The target is Hda, the DnaA regulatory inactivator from Rhodocyclales.

Target sequence: MKQLLLDIDCSAPAGFEHFVAGDNAALLAALHEAALAGSDPLYLWGPHGSGKSHLLAATAALAREAGRPSRRLPPAPSSGDADALPTPALLIVDDVDDLTAAQQIALFNAFNACRERRSTLIVAGSAPPRDLVLREDLRTRIGQALVFEIRPPDDDVRRGIIESLAQRRRIRLDGEVVGFVLRHGNRDMASLLSVFEALDRASLENKRPITLPLLRSLVQSGLDI

Starting minibinder: MTYEEIKEFLKKAGDKSLLDYAEALEDVYEFFKGEGLSEKQERSLNSLKNQVVQVVKYEKRRQ

The predicted pose of the binder on its target:
Amino acid sequence: MKQLLLDIDCSAPAGFEHFVAGDNAALLAALHEAALAGSDPLYLWGPHGSGKSHLLAATAALAREAGRPSRRLPPAPSSGDADALPTPALLIVDDVDDLTAAQQIALFNAFNACRERRSTLIVAGSAPPRDLVLREDLRTRIGQALVFEIRPPDDDVRRGIIESLAQRRRIRLDGEVVGFVLRHGNRDMASLLSVFEALDRASLENKRPITLPLLRSLVQSGLDI
Amino acid sequence: MTYEEIKEFLKKAGDKSLLDYAEALEDVYEFFKGEGLSEKQERSLNSLKNQVVQVVKYEKRRQ
């Protein structure tokens, strides 16, 4: 059981220890520096499901533990907390691809404001800066940030791991179940292990084959994939 | 760390789930190595192995 994960962060995503290193080592070091001490602006990009939002949440949590408040821009529609916070040490923009024209102007101004206030700005998007469909001035400012590509594990490697784990645990998975986990599951190690722990219990207790409806019911019962 | 060092620690620590993961990861590595490891596959396998290594290092420090 991953007691550390449950004890530390019941309300937020897992910390950096579950999205660690490899080709992403420079990115993780930059996020740590941004959270704990501050840095020049950062831009993270990668495909949907690459872990961008997880890394941003982990960075914000680390900053909060260090007494450095963060704020998301634009604020969530129902969030009153963003307006009540002091001037943030860390300003986070997820999904830059979806900003309206007015929000793009606000973000461009945020680059200047963060420099003046010694705040750190972290922006995430789906494409390298030159491919972003944004105002030219904003695209240029993003291109001048410290730019990192998030590289998730390759899908054929992930499929191999799922199949090897199933074989080792003597669990039969049909192609629909494997496909579902690949498309909709989190790409981190802890989530995958939790899925297989739940499948072990379901295989023994229910004596039913592991089917897509069964997996969906486990997710509805609280299995985090 | 090598896979053997990782597996030895996890066996001693009694972490069966992470041990199974490390063994699955090694199996996949050996399979793709035998077929001709692509650059994407190598990066993926190294990244996942390093995730396991960081958990092992974290657990060692707590002991």

Nothing here is measured; every structure and outcome is a computed prediction.

## Round 1

Does R to Q at position 43 strengthen the binder's hold on the target? No, predicted binding stays roughly where it was. Binder R43 only grazes target D23, and the glutamine only grazes target R151, so little seems to be at stake. The starting design remains the baseline.

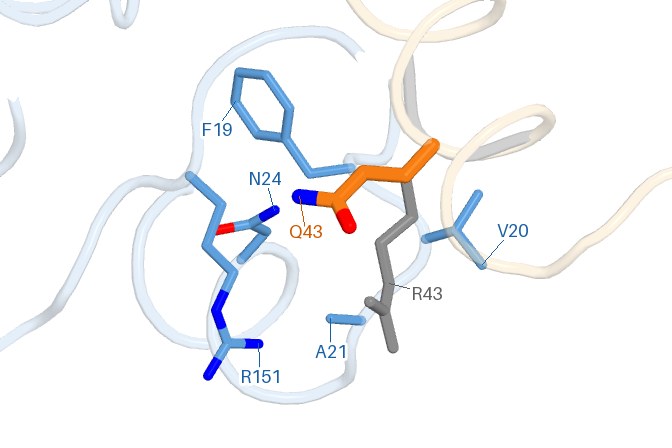
R to Q at position 43 near target N24 and R151, with the old side chain gray, the new one orange and target residues blue. Only one of the repeated predictions is pictured each time, with dashes for its possible hydrogen bonds; the discussion ignores those that don't recur across predictions.

## Round 2

Is N to D at position 46 something I'd regret ordering? Not really; predicted binding is about the same, and the baseline stays. The asparagine has no lasting contact, whereas the aspartate meets target F19. Meanwhile, binder A24 loses target S164, perhaps offsetting that gain.

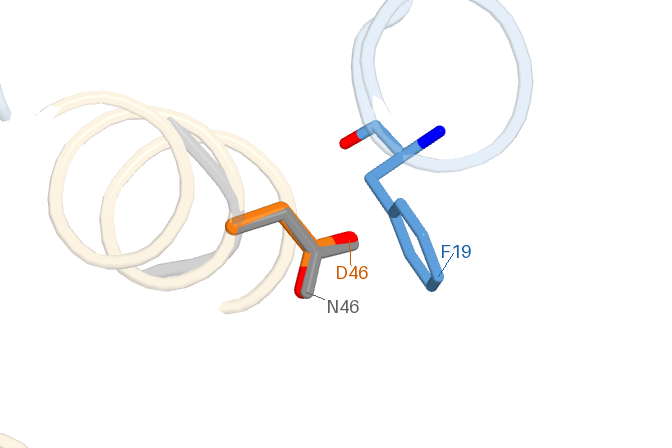
N to D at position 46, with target F19.

## Round 3

After Y to T at position 21, Q to E at 41 and V to T at 52, how well does this binder bind? Far less well, by prediction, and it cannot be placed reliably.

In the baseline, Y21 on helix 2 lies against target I161, M189 and L193, binder Q41 hydrogen-bonds to target D156, and binder V52 brushes target M189. Threonine may leave the hydrophobic patch uncovered, and glutamate may repel the target aspartate, but the effects cannot be separated.

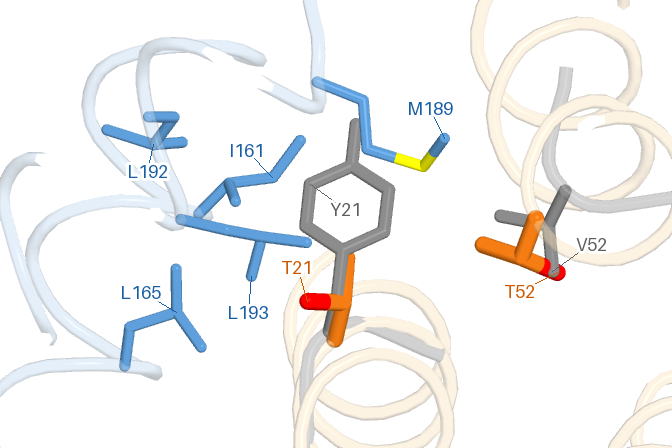
Y to T at position 21 and V to T at 52, with target I161, M189 and L193.

## Round 4

Do S to D at position 17 and Y to I at 58 strengthen or weaken the complex? They are predicted to weaken it and are dropped. Position 17 trades a hydrogen bond to target E197 for a salt bridge with target R169, but its new negative charge sits close to that glutamate, a possible cost. Position 58, previously free, meets target A12, and the binder shifts.

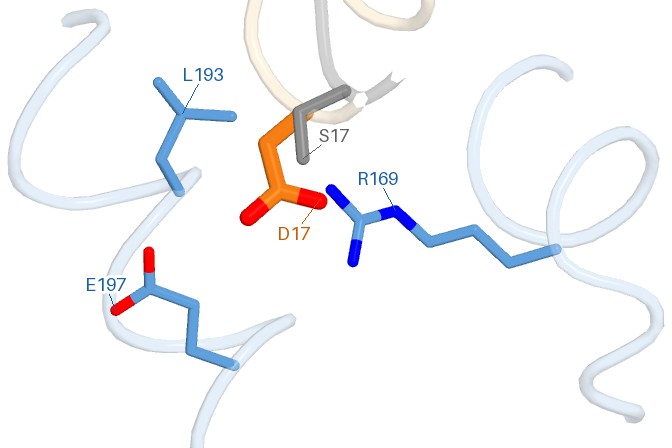
S to D at position 17, with target R169, L193 and E197.

## Round 5

Do K to L at position 40, N to L at 50 and Q to L at 54 strengthen the binder's hold? Yes, predicted binding strengthens, and this becomes the baseline.

These helix 3 positions start with little or no contact. In the shifted pose, binder L40 rests on target D154, binder L50 on target L27, L28 and L55, and binder L54 on target L28 and A58. Binder N46, Q51 and V53 gain contacts too. Covering a leucine-rich patch with nonpolar side chains plausibly helps, though no single change can take the credit.

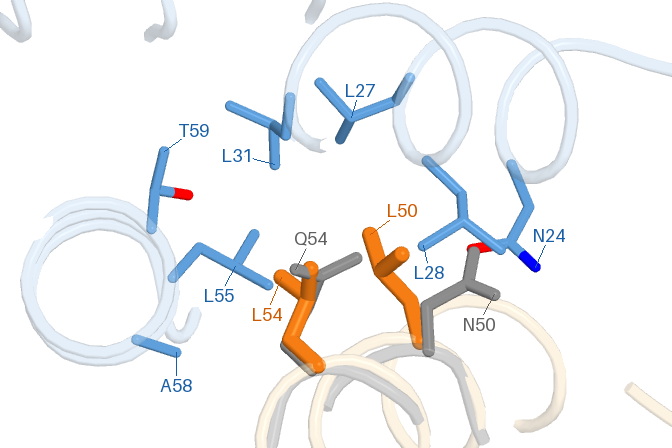
N to L at position 50 and Q to L at 54, with target L27, L28, L55 and A58.

## Round 6

Would I regret ordering S to D at position 17, S to G at 47 and V to Q at 55? Not really; computed binding hardly moves, so the baseline stands. Binder D17 touches target L193 and again sits between attraction to target R169 and repulsion from target E197. Positions 47 and 55 make only glancing contact before and after.

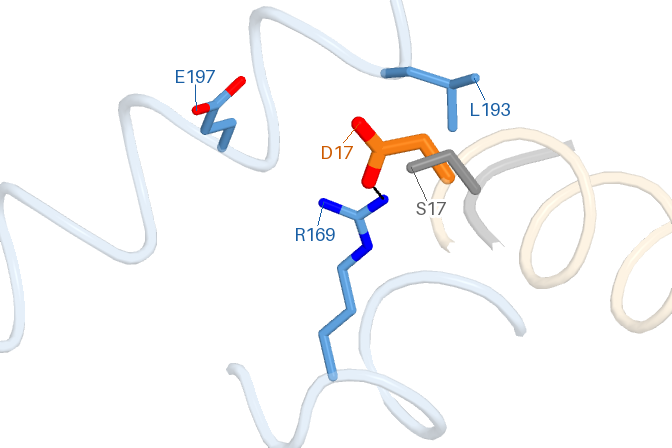
S to D at position 17, beside target R169, L193 and E197.

## Round 7

After F to Y at position 32 and K to R at 57, how well does this binder bind? It is expected to bind much less well, and no dependable complex emerges. Baseline F32 lies against target D156 and V157, and baseline K57 against target H32. An added hydroxyl or a broader charged group may fit poorly, conservative as both changes look.

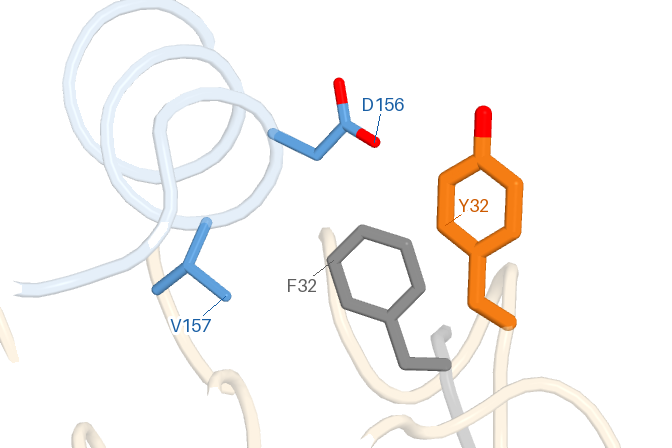
F to Y at position 32, with target D156 and V157.

## Round 8

Does Q to I at position 41 strengthen or weaken the complex? It greatly weakens the modelled complex, leaving the binder's placement uncertain. Baseline Q41 touches target V157, near the acidic target residues D154 and D156. A flexible polar side chain probably suits this spot better than a branched hydrophobic one.

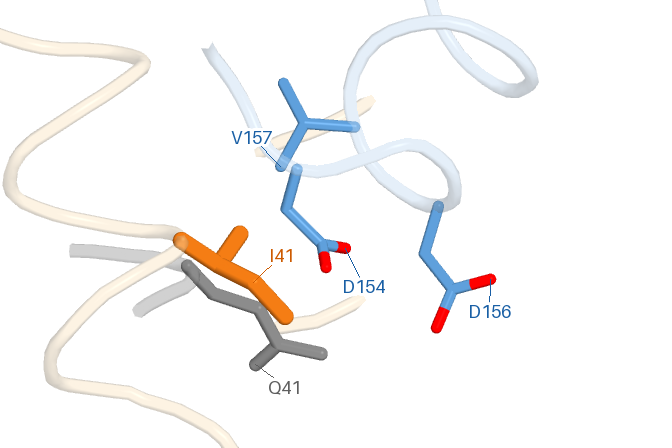
Q to I at position 41, with target D154, D156 and V157.

## Round 9

Do N to D at position 46 and Y to I at 58 strengthen the binder's hold? Yes, predicted binding improves, and both enter the baseline.

Position 46 stays against target N24. Position 58 moves from target A61 and E65 to the wholly nonpolar target trio A58, A61 and L62, which should suit isoleucine, while binder Q51 loses target L55. Neither change brought a gain when tried on the starting design, so their value may depend on the pose reached in round 5.

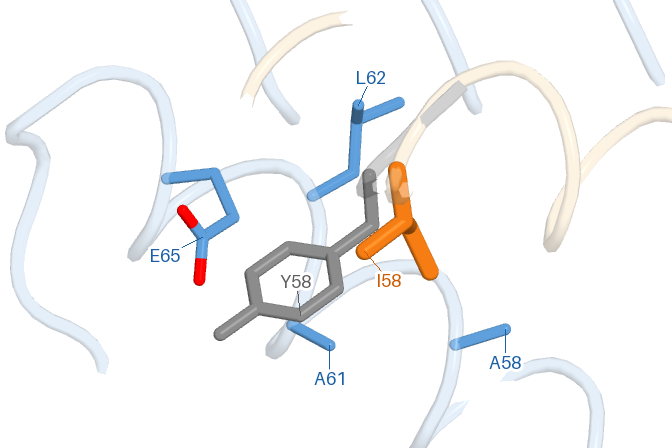
Y to I at position 58, with target A58, A61, L62 and E65.

## Round 10

Would I regret ordering L to F at position 25, R to K at 43 and K to Y at 57? Probably; predicted binding gets far worse, with no trustworthy pose. Baseline L25 contacts target I161, baseline R43 forms a salt bridge with target D23, and baseline K57 touches target H32. The new rings may crowd the interface, but any of the three changes could be responsible.

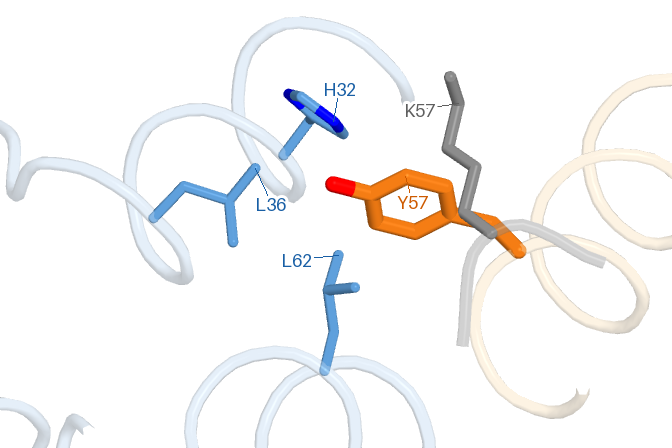
K to Y at position 57, with target H32, L36 and L62.

## Round 11

After S to D at position 17 alone, how well does this binder bind? Much less well, according to the prediction. The serine hydrogen-bonds to target R169, but the aspartate finds no steady partner, the binder shifts, and its L54 leaves target L28. Repulsion from target E197 may contribute, although the neutral result in round 6 suggests that the rest of the sequence matters.

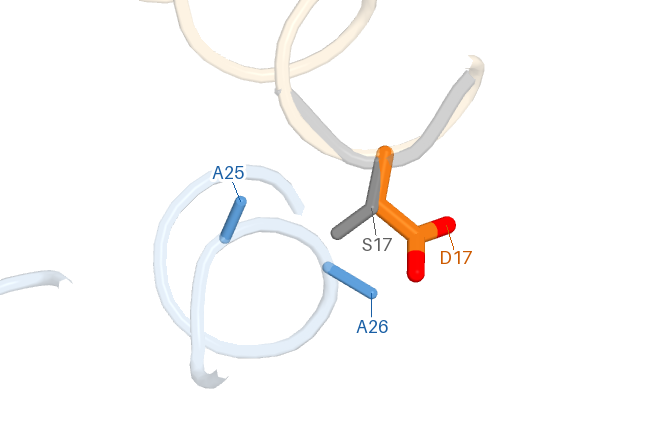
S to D at position 17, with target A25 and A26.

## Round 12

Do L to M at position 40 and L to A at 54 strengthen or weaken the complex? They sharply weaken the predicted complex, and its arrangement becomes unclear. Baseline L40 touches target D154, while baseline L54 covers target L28 and A58. Alanine is likely too small to do the same, though the methionine may share the blame.

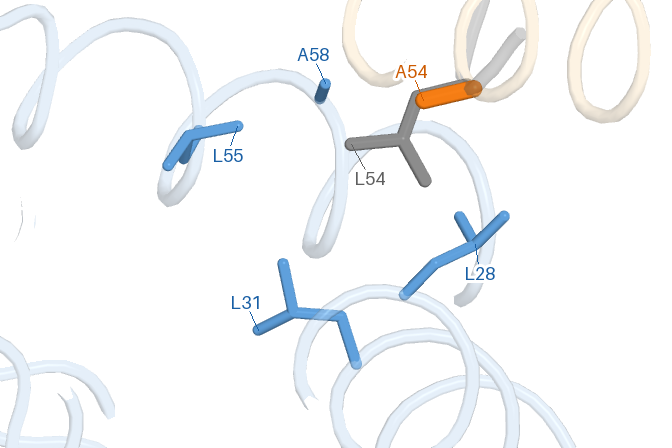
L to A at position 54, with target L28 and A58.

## Round 13

Does V to Q at position 55 strengthen the binder's hold? Yes, it strengthens predicted binding and joins the baseline. Both side chains merely skim target M189, and binder R43 loses its salt bridge with target D23. These contacts do not explain the gain.

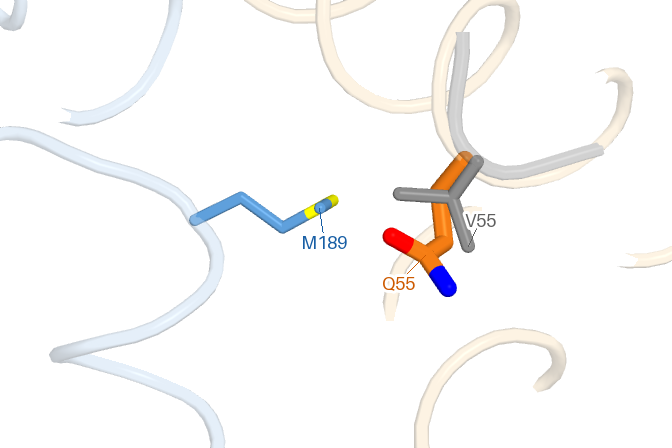
V to Q at position 55, with target M189.

## Round 14

Would I regret ordering Y to F at position 3 and L to I at 48? Probably; computed binding is far worse. Position 3, on helix 1, has no stable contact either way. Position 48 leaves target P153 for target V20, and as the binder shifts, its L18 and Q51 lose contacts with target M189 and its L50 loses target L27. New contacts with target G22 and D23 apparently fail to compensate. Isoleucine's different branching is a plausible cause, but it is not tested alone.

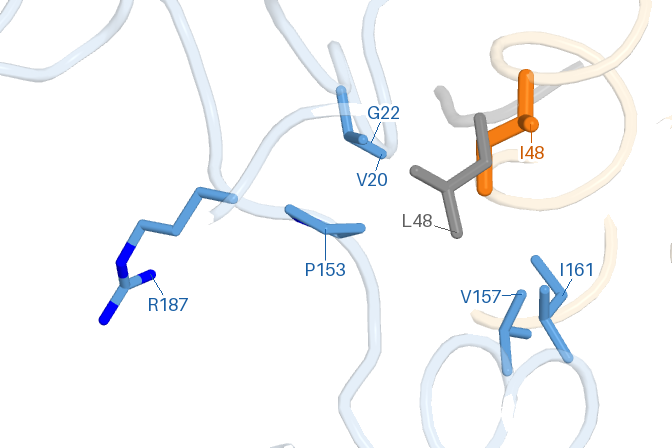
L to I at position 48, with target V20 and P153.

## Round 15

After F to N at position 32, D to N at 46 and I to Y at 58, how well does this binder bind? Predicted binding falls steeply, with no convincing bound arrangement. The changes remove the ring lying on target D156 and V157 and reverse round 9, whose residues meet target N24, A58, A61 and L62. Poorer packing at several sites may add up.

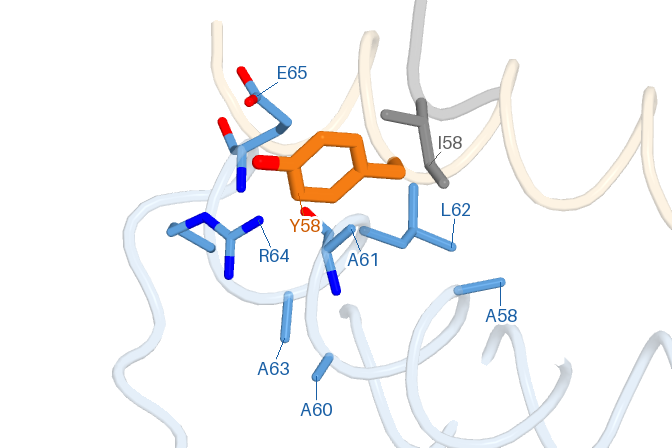
I to Y at position 58, with target A58, A61, L62 and E65.

## Round 16

Does Q to V at position 51 strengthen or weaken the complex? It is predicted to weaken it greatly. Both residues lie against target M189, but only glutamine's side chain hydrogen-bonds to its backbone. Losing that bond is the likely cause.

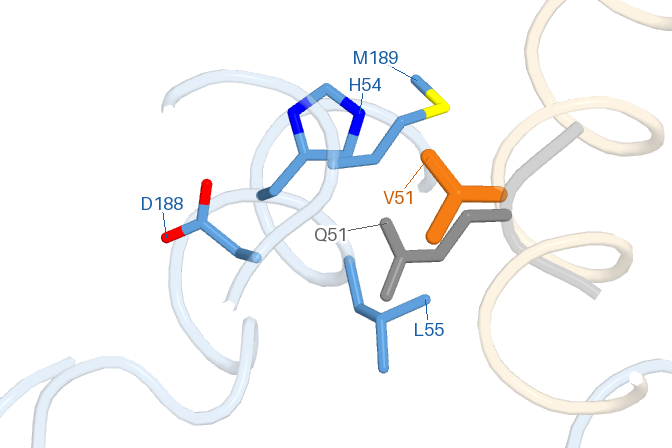
Q to V at position 51, with target D188 and M189.

## What the predictions favor

The best design comes from round 13, carries the changes from rounds 5 and 9, and is predicted to bind far better than the start.

Final sequence: MTYEEIKEFLKKAGDKSLLDYAEALEDVYEFFKGEGLSELQERSLDSLKLQVVLQVKIEKRRQ

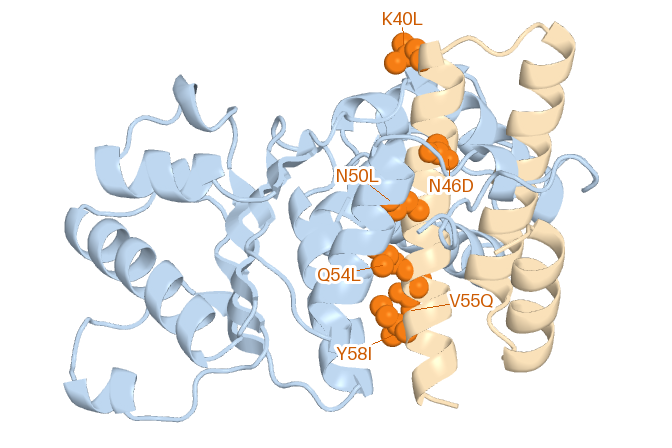
The final complex, with the target pale blue, the binder pale orange and side chains that differ from the start as orange spheres.

On binder helix 2, the predictions favor keeping Y21, L25 and F32 against the target surface formed by V157, I161, M189 and L193. Binder S17 supplies neutral hydrogen bonds to target R169 and E197. Binder D20, E23 and D27 form salt bridges with target R168 or R169, though they are never varied.

On helix 3, they favor aliphatic side chains: binder L48 on target P153, and binder L50, L54 and I58 across target L27, L28, A58, A61 and L62. Glutamine is preferred at binder positions 41, 51 and 55, with Q51 bonding to the target backbone.

They disfavor aspartate at binder position 17, isoleucine at 41 and valine at 51. On the weaker evidence of combined changes, they also discourage shrinking positions 21, 32 or 54, enlarging 25, 32 or 57, and placing isoleucine at 48.